A proline in a loop of the histidine triad nucleotide-binding protein from Alphaproteobacteria marks the site studied here, with isoleucines and charged side chains nearby. The binder is a helical miniprotein of 89 residues. Every structure and outcome below comes from computation, with nothing measured at the bench.

Target sequence: MIDIRNYNNENIFAKILRQEIPSKKIFENEYAYAFKDINPQAPIHVLIIPKKPFCSFADFSEKADEKFIFQFIRSINLIVKKLELKEGYRLITNIGKHGGQEVPHLHFHLLSGKSIGKMVSA

Starting binder: SEEEERFLEFVEEILREAEEYLRRRGRAEPGAVERAREIIHRVVRKYGFPNKDPRMAAQVVVQVLVVVMGLDEEYAERVRRRVEEFIRQ

The two are predicted to dock like this:
Amino acid sequence: MIDIRNYNNENIFAKILRQEIPSKKIFENEYAYAFKDINPQAPIHVLIIPKKPFCSFADFSEKADEKFIFQFIRSINLIVKKLELKEGYRLITNIGKHGGQEVPHLHFHLLSGKSIGKMVSA
Amino acid sequence: SEEEERFLEFVEEILREAEEYLRRRGRAEPGAVERAREIIHRVVRKYGFPNKDPRMAAQVVVQVLVVVMGLDEEYAERVRRRVEEFIRQ
Repeated sequence: MIDIRNYNNENIFAKILRQEIPSKKIFENEYAYAFKDINPQAPIHVLIIPKKPFCSFADFSEKADEKFIFQFIRSINLIVKKLELKEGYRLITNIGKHGGQEVPHLHFHLLSGKSIGKMVSA
Repeated sequence: SEEEERFLEFVEEILREAEEYLRRRGRAEPGAVERAREIIHRVVRKYGFPNKDPRMAAQVVVQVLVVVMGLDEEYAERVRRRVEEFIRQ
């Protein structure tokens, strides 16, 4: 079970941020790090993570200061612009067990390059 | 520890098979397997894999194999399952 509020800095995304494990970087600024997902579900599949230790969107929304929230959200749009996603995209973050969260560091999946399909099965 | 050494022997098998797979397809990059080995060994020793977190161990191995050796998604998913199965035994 993923802990969505008590951060453990030994998760794989924390290791990527410390450069202990390599990644295919797409974008980085003071607030956000973005890299290619190694198991892409679309022609463009990028993971976008905050450079601070937030477990999940729940954790982030409760604990991040206003400047970090603002700048991190703006950084997502900078990444969209860098990738020139003119036909649209899907942005997903999974929280906890029901959301299917697998890594206890907040991450957004940015998916594009084709129609991403239905939100859920009927 | 004995568990770490057993895991690293298993990882060596994974690395050799992955290199052969890539070599047969003309995709093996010189030095890539050695770099992947070094990173995995360093992380295993630092964090005490696999005892601490078997799912994390699989994530680390697969991440390094894909990024450093250029393994494709389908092969990497099979490796993930093999690592997870090895750890559960």

Each design adds mutations to the parent sequence, the best binder so far, and is ranked against it by predicted binding. Mutated residues always belong to the binder, and the residues they contact belong to the target.

## Design 1

Loop residue Phe49 grazes the target's Lys15, while Gln63, in helix 3, packs against Ile12, Ile21 and Ile38 and hydrogen-bonds to the Pro22 backbone. What follows from Phe49 to Trp with Gln63 to Met?

The design ranks worse. Trp49 still only grazes Lys15. Met63 meets Ile16, Ile21 and Ile38 but cannot make the backbone hydrogen bond, a likely cost.

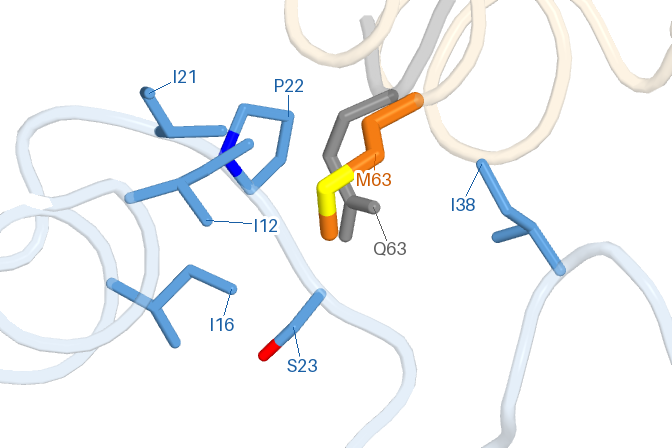
Gln63 to Met near the target's Ile21, Pro22 and Ile38, with the old side chain gray, the new one orange and target residues blue. The close-ups each come from a single predicted structure, whose polar contacts are dashed; the discussion ignores those that don't recur across predictions.

## Design 2

Val43, in helix 2, brushes the target's Lys15, Glu20 and Ile21, and loop residue Lys52 forms a salt bridge with Glu10. How do Val43 to Arg and Lys52 to Trp fare?

They rank far worse, with no reliable binding arrangement predicted. Arginine may crowd a small space, and tryptophan cannot form the salt bridge.

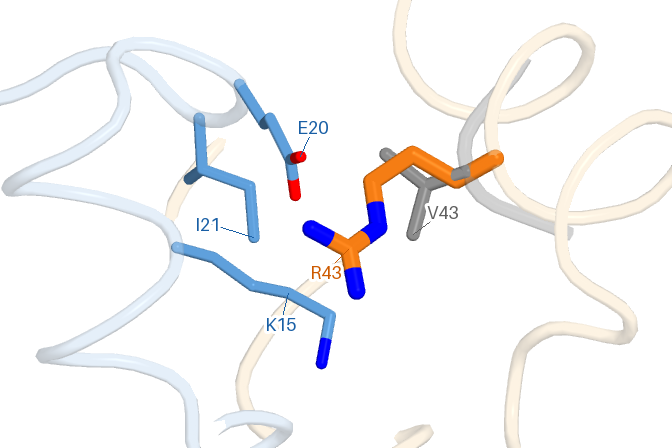
Val43 to Arg, overlaid on the parent's pose, beside the target's Lys15, Glu20 and Ile21.

## Design 3

In helix 3, Arg55 lightly touches the target's Glu102, and Val67 rests on Pro22, Ser23 and Lys24. What about Arg55 to Glu with Val67 to Leu?

This pair ranks worse. Glu55 has no lasting contact, and Leu67 trades Lys24 for Ile38. The binder's Lys52, Gln63 and Val68 each lose a contact, suggesting that the longer leucine shifts the helix.

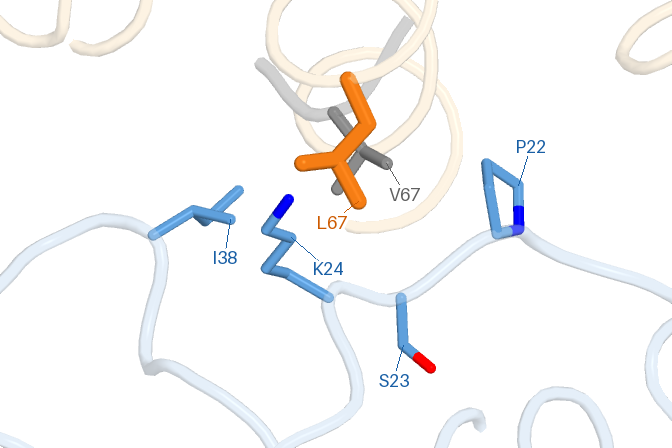
Val67 to Leu beside the target's Pro22, Ser23, Lys24 and Ile38.

## Design 4

Lys52 pairs with the target's Glu10, and Gln63 reaches the Pro22 backbone among isoleucines. Where do Lys52 to Ile and Gln63 to Lys leave the binder?

It ranks far worse, and its placement becomes uncertain. Losing the salt bridge while putting a charge among hydrophobic residues could explain this.

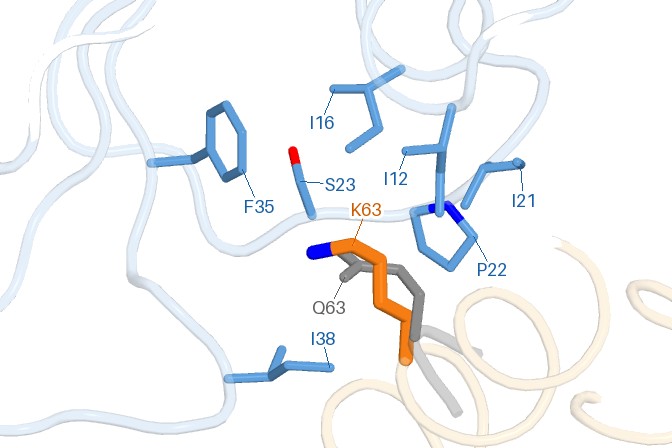
Gln63 to Lys among the target's Ile12, Ile21, Pro22 and Ile38.

## Design 5

In helix 3, Met56 lies against the target's Asn11 and Ile12, while Ala58 has no regular partner. What do Met56 to Tyr and Ala58 to Leu do?

The result ranks worse, although the binder's Arg55 gains a hydrogen bond to the Glu102 backbone. Leu58 finds no partner, and Tyr56 keeps Asn11 but leaves Ile12 for Pro104. The rigid ring may cover Ile12 less well than flexible methionine.

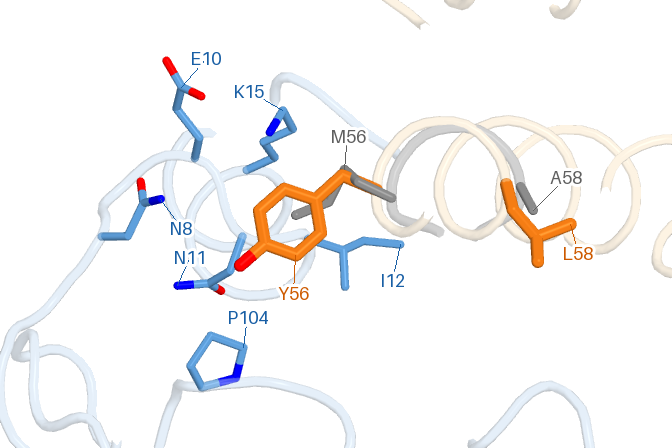
Met56 to Tyr and Ala58 to Leu, with the target's Asn11, Ile12 and Pro104.

## Design 6

Arg55 skims the target's Glu102, and Val64, in helix 3, sits on Pro22. How does Arg55 to His with Val64 to Met compare?

It ranks worse. His55 makes no steady contact. Met64 adds Ile21, but the binder's Gln63 loses Ile12 and its Val68 loses Pro22, so the extra bulk may displace its neighbors.

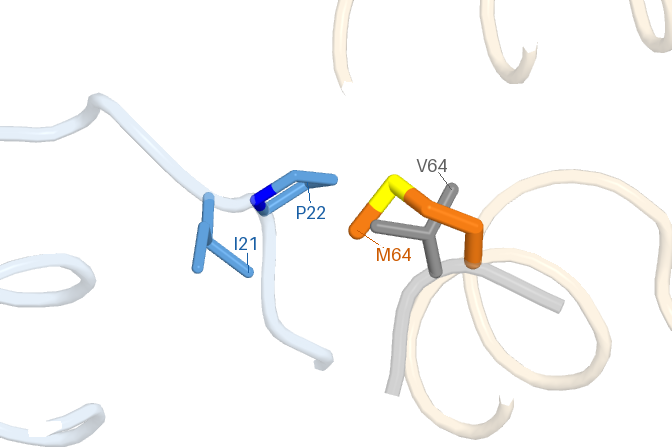
Val64 to Met beside the target's Ile21 and Pro22.

## Design 7

With Arg55 near the target's Glu102 and Val67 on Pro22, Ser23 and Lys24, what comes of Arg55 to His and Val67 to Tyr?

The combination ranks far worse. His55 is again unengaged, while Tyr67 adds Ile38. The binder's Ile39, Lys52 and Gln63 lose contacts, and its Lys46 approaches the target's like-charged Arg18. The large ring probably disturbs the whole fit.

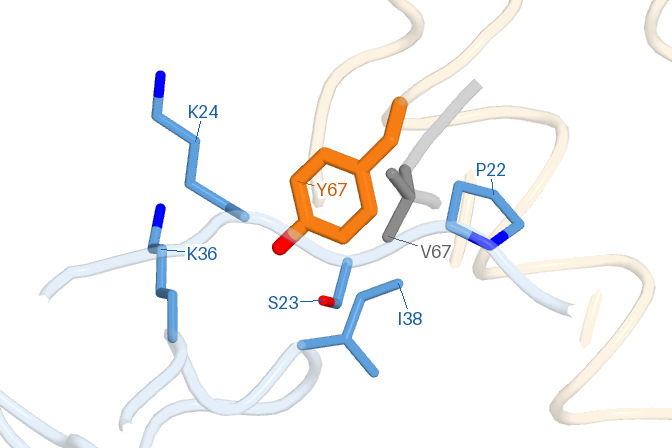
Val67 to Tyr near the target's Pro22, Ser23, Lys24 and Ile38.

## Design 8

Phe49 just reaches the target's Lys15, and Gln59, in helix 3, packs against Ile12. What is the effect of Phe49 to Tyr with Gln59 to Met?

This design ranks better and becomes the parent sequence. Tyr49 packs against Lys15 and hydrogen-bonds to it, while Met59 gives Ile12 a more hydrophobic partner. Either could account for the gain.

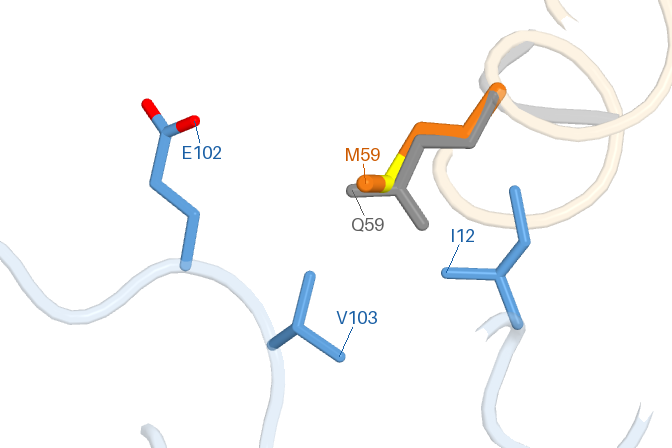
Gln59 to Met beside the target's Ile12, Glu102 and Val103.

## Design 9

Tyr47, in helix 2, packs against the target's Glu10, Lys15 and Glu20 and hydrogen-bonds to Arg18 and Glu20. Gln63 bonds to the Pro22 backbone. What if Tyr47 to His joins Gln63 to Val?

The binder ranks far worse. His47 bonds to Glu10 and Glu20 and touches Lys15, but misses Arg18. Val63 keeps the isoleucine contacts without the backbone bond. Both polar losses plausibly matter.

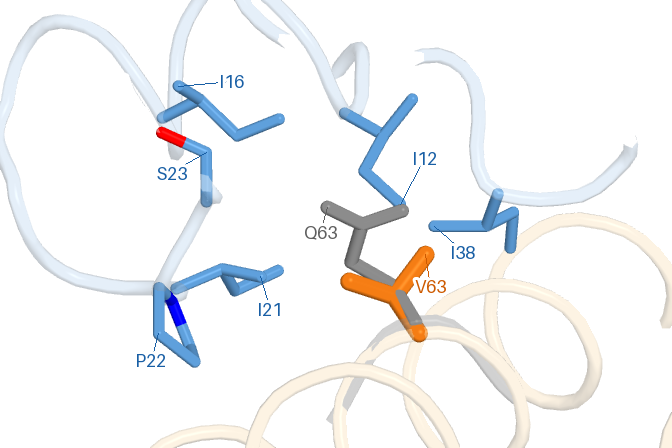
Gln63 to Val among the target's Ile12, Ile21, Pro22 and Ile38.

## Design 10

Tyr47 links the target's Arg18 and Glu20, and Met59 covers Ile12. How do Tyr47 to His and Met59 to Ile perform?

Together they rank worse. Ile59 keeps Ile12, but His47 again misses Arg18, and the binder's Gln63 and Val64 each lose an isoleucine contact. Histidine may be too short to stand in for tyrosine.

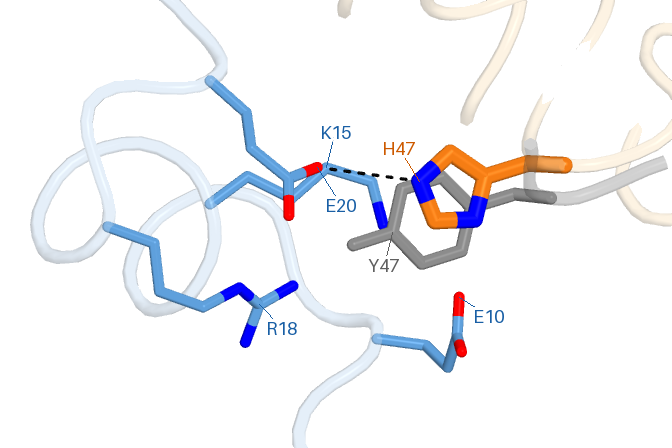
Tyr47 to His with the target's Glu10, Lys15, Arg18 and Glu20.

## Design 11

Tyr49 bonds to the target's Lys15, and Gln63 spans Ile12, Ile21, Ile38 and the Pro22 backbone. What happens with Tyr49 to Gln and Gln63 to Asn?

The ranking is worse. Gln49 lets go of Lys15, and the shorter Asn63 preserves the backbone bond but loses Ile38. Side-chain length may therefore count alongside the amide.

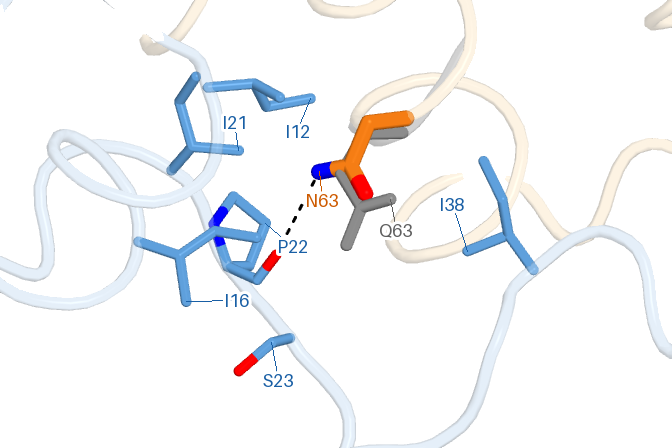
Gln63 to Asn near the target's Ile12, Ile21, Pro22 and Ile38.

## Design 12

Val33, in helix 2, has no regular target contact, and Glu73, in helix 4, leans on the target's Pro40. What do Val33 to Ala and Glu73 to Gln bring?

They rank better, and both enter the parent sequence. Gln73 keeps Pro40 and adds a hydrogen bond to Asn39, perhaps because its amide can donate as well as accept. Ala33 stays off the target, though an indirect effect is possible.

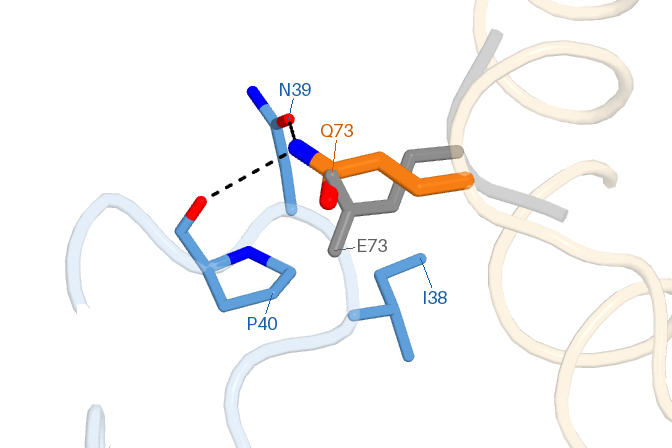
Glu73 to Gln beside the target's Ile38, Asn39 and Pro40.

## Design 13

Met56 touches the target's Asn11 and Ile12, and Met59 now touches Ile12 and Val103. How does Met56 to Glu with Met59 to Arg rank?

It ranks about level, so the parent sequence stays. Both residues keep their packing. Glu56 forms a salt bridge with Lys15 and bonds to the Ile12 backbone, while Arg59 engages both the charge and the backbone of Glu102. The cost of stripping water from these charges may cancel the gains.

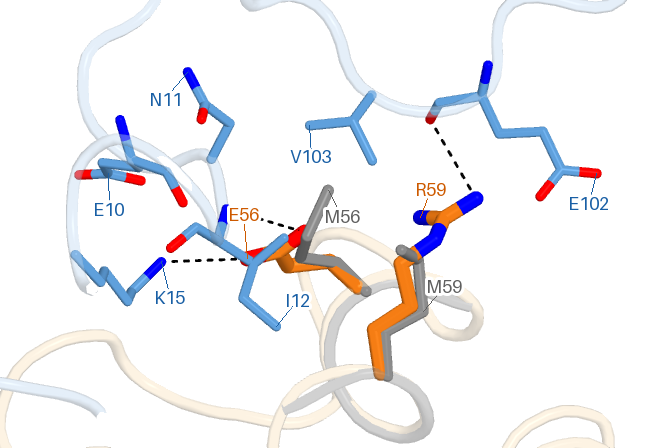
Met56 to Glu and Met59 to Arg, with the target's Ile12, Lys15 and Glu102.

## Design 14

Arg55 now forms a salt bridge with the target's Glu102, and Val67 still covers Pro22, Ser23 and Lys24. What results from Arg55 to His and Val67 to Asp?

This design ranks far worse. Asp67 gains a salt bridge with Lys24, but His55 loses Glu102 and the binder's Val68 leaves Pro22. A carboxylate probably suits this snug spot poorly, even with a lysine nearby.

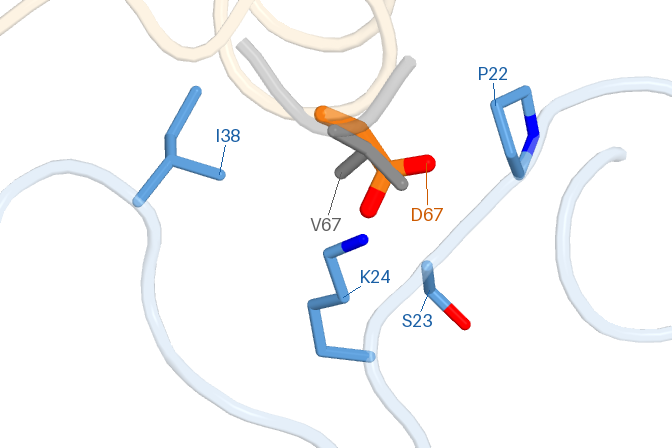
Val67 to Asp beside the target's Pro22, Ser23 and Lys24.

## Design 15

Tyr47 bonds to the target's Arg18 and Glu20, and Val67 lies along Pro22 to Lys24. Where do Tyr47 to Phe and Val67 to His rank?

Far worse than the parent sequence. Phe47 keeps its packing but, lacking the hydroxyl, loses both hydrogen bonds. His67 adds Ile38 while the binder's Val68 comes off Pro22, again suggesting crowding.

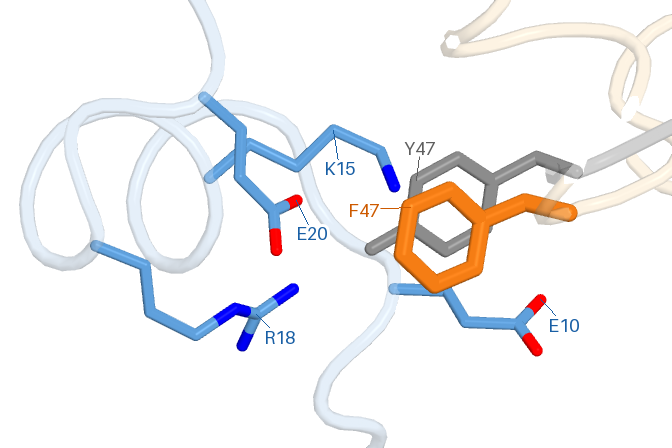
Tyr47 to Phe with the target's Glu10, Lys15, Arg18 and Glu20.

## Design 16

In helix 3, Leu65 makes no consistent target contact, and Val68 touches the target's Pro22. What do Leu65 to Ala and Val68 to Glu change?

The pair ranks better and is carried into the parent sequence. Ala65 remains off the target, Glu68 keeps Pro22, and the binder's Gln63 gains Ile16. The helix may settle differently, but the contacts offer no clear explanation.

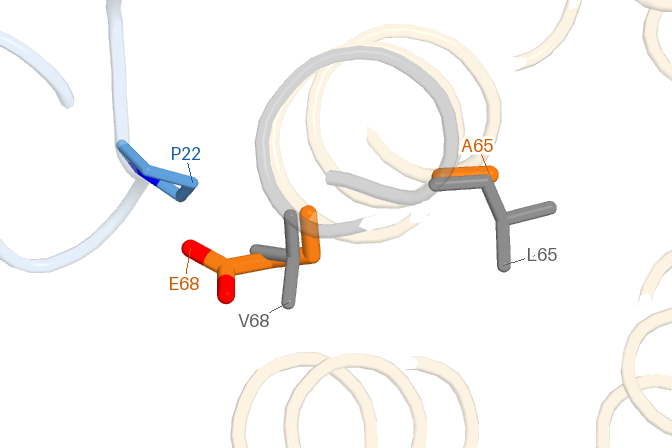
Val68 to Glu and Leu65 to Ala, with the target's Pro22.

## Design 17

Val67 meets the target's Pro22, Ser23 and Lys24, and Glu68 meets Pro22. How do Val67 to Met and Glu68 to Phe turn out?

They rank far worse. Both keep their partners, and the binder's Tyr49 regains a bond to Lys15, but its Ile39 loses Pro22 and its Gln63 loses Ile16. Two bulkier side chains may push the helices out of place.

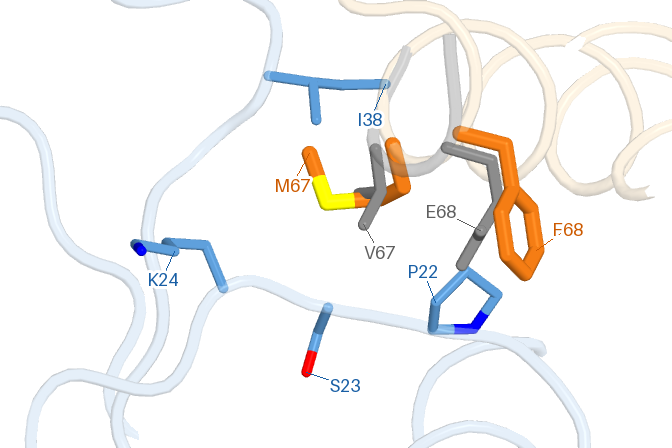
Val67 to Met and Glu68 to Phe near the target's Pro22, Ser23 and Lys24.

## What the predictions favor

Design 16 is the best overall and ranks far better than the start, with a confidently predicted interface. It carries Val33 to Ala, Phe49 to Tyr, Gln59 to Met, Leu65 to Ala, Val68 to Glu and Glu73 to Gln.

Final binder: SEEEERFLEFVEEILREAEEYLRRRGRAEPGAAERAREIIHRVVRKYGYPNKDPRMAAMVVVQVAVVEMGLDQEYAERVRRRVEEFIRQ

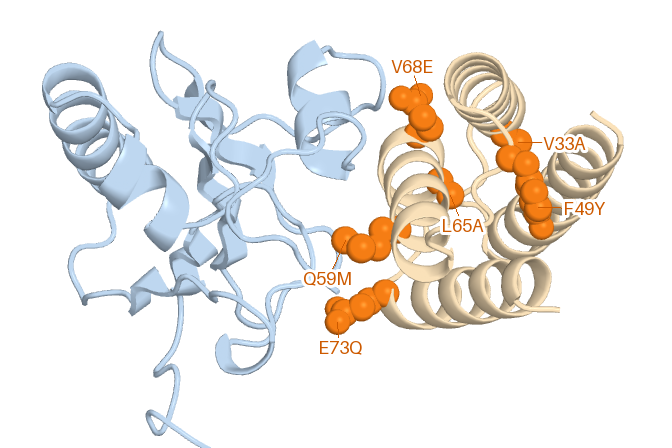
The final complex, with the target pale blue, the binder pale orange and side chains that differ from the start as orange spheres.

Because mutations came in pairs, preferences at single positions are inferences. The predictions favor a close fit around the target's Pro22, supplied by the binder's Ile39, Val64, Val67 and Glu68. Valine suits position 67, where every design with a larger or charged replacement ranks worse.

Two polar binder residues appear central. Gln63 has the length to lie among the target's isoleucines and an amide to reach the Pro22 backbone. Tyr47 offers a ring for packing and a hydroxyl for Arg18 and Glu20.

Methionines at binder positions 56 and 59 cover the target's Ile12, though a glutamate and arginine pair does about as well. Gln73 supplies a hydrogen bond to the target's Asn39. Tyr49 arrives with a gain, but its Lys15 contact does not persist in the final model.

The changes to avoid are added bulk around the target's Pro22, a charge at binder position 63, and loss of the hydrogen bonds from Tyr47 or Gln63. An extra contact or salt bridge is no guarantee of better predicted binding, especially when it unseats neighboring residues.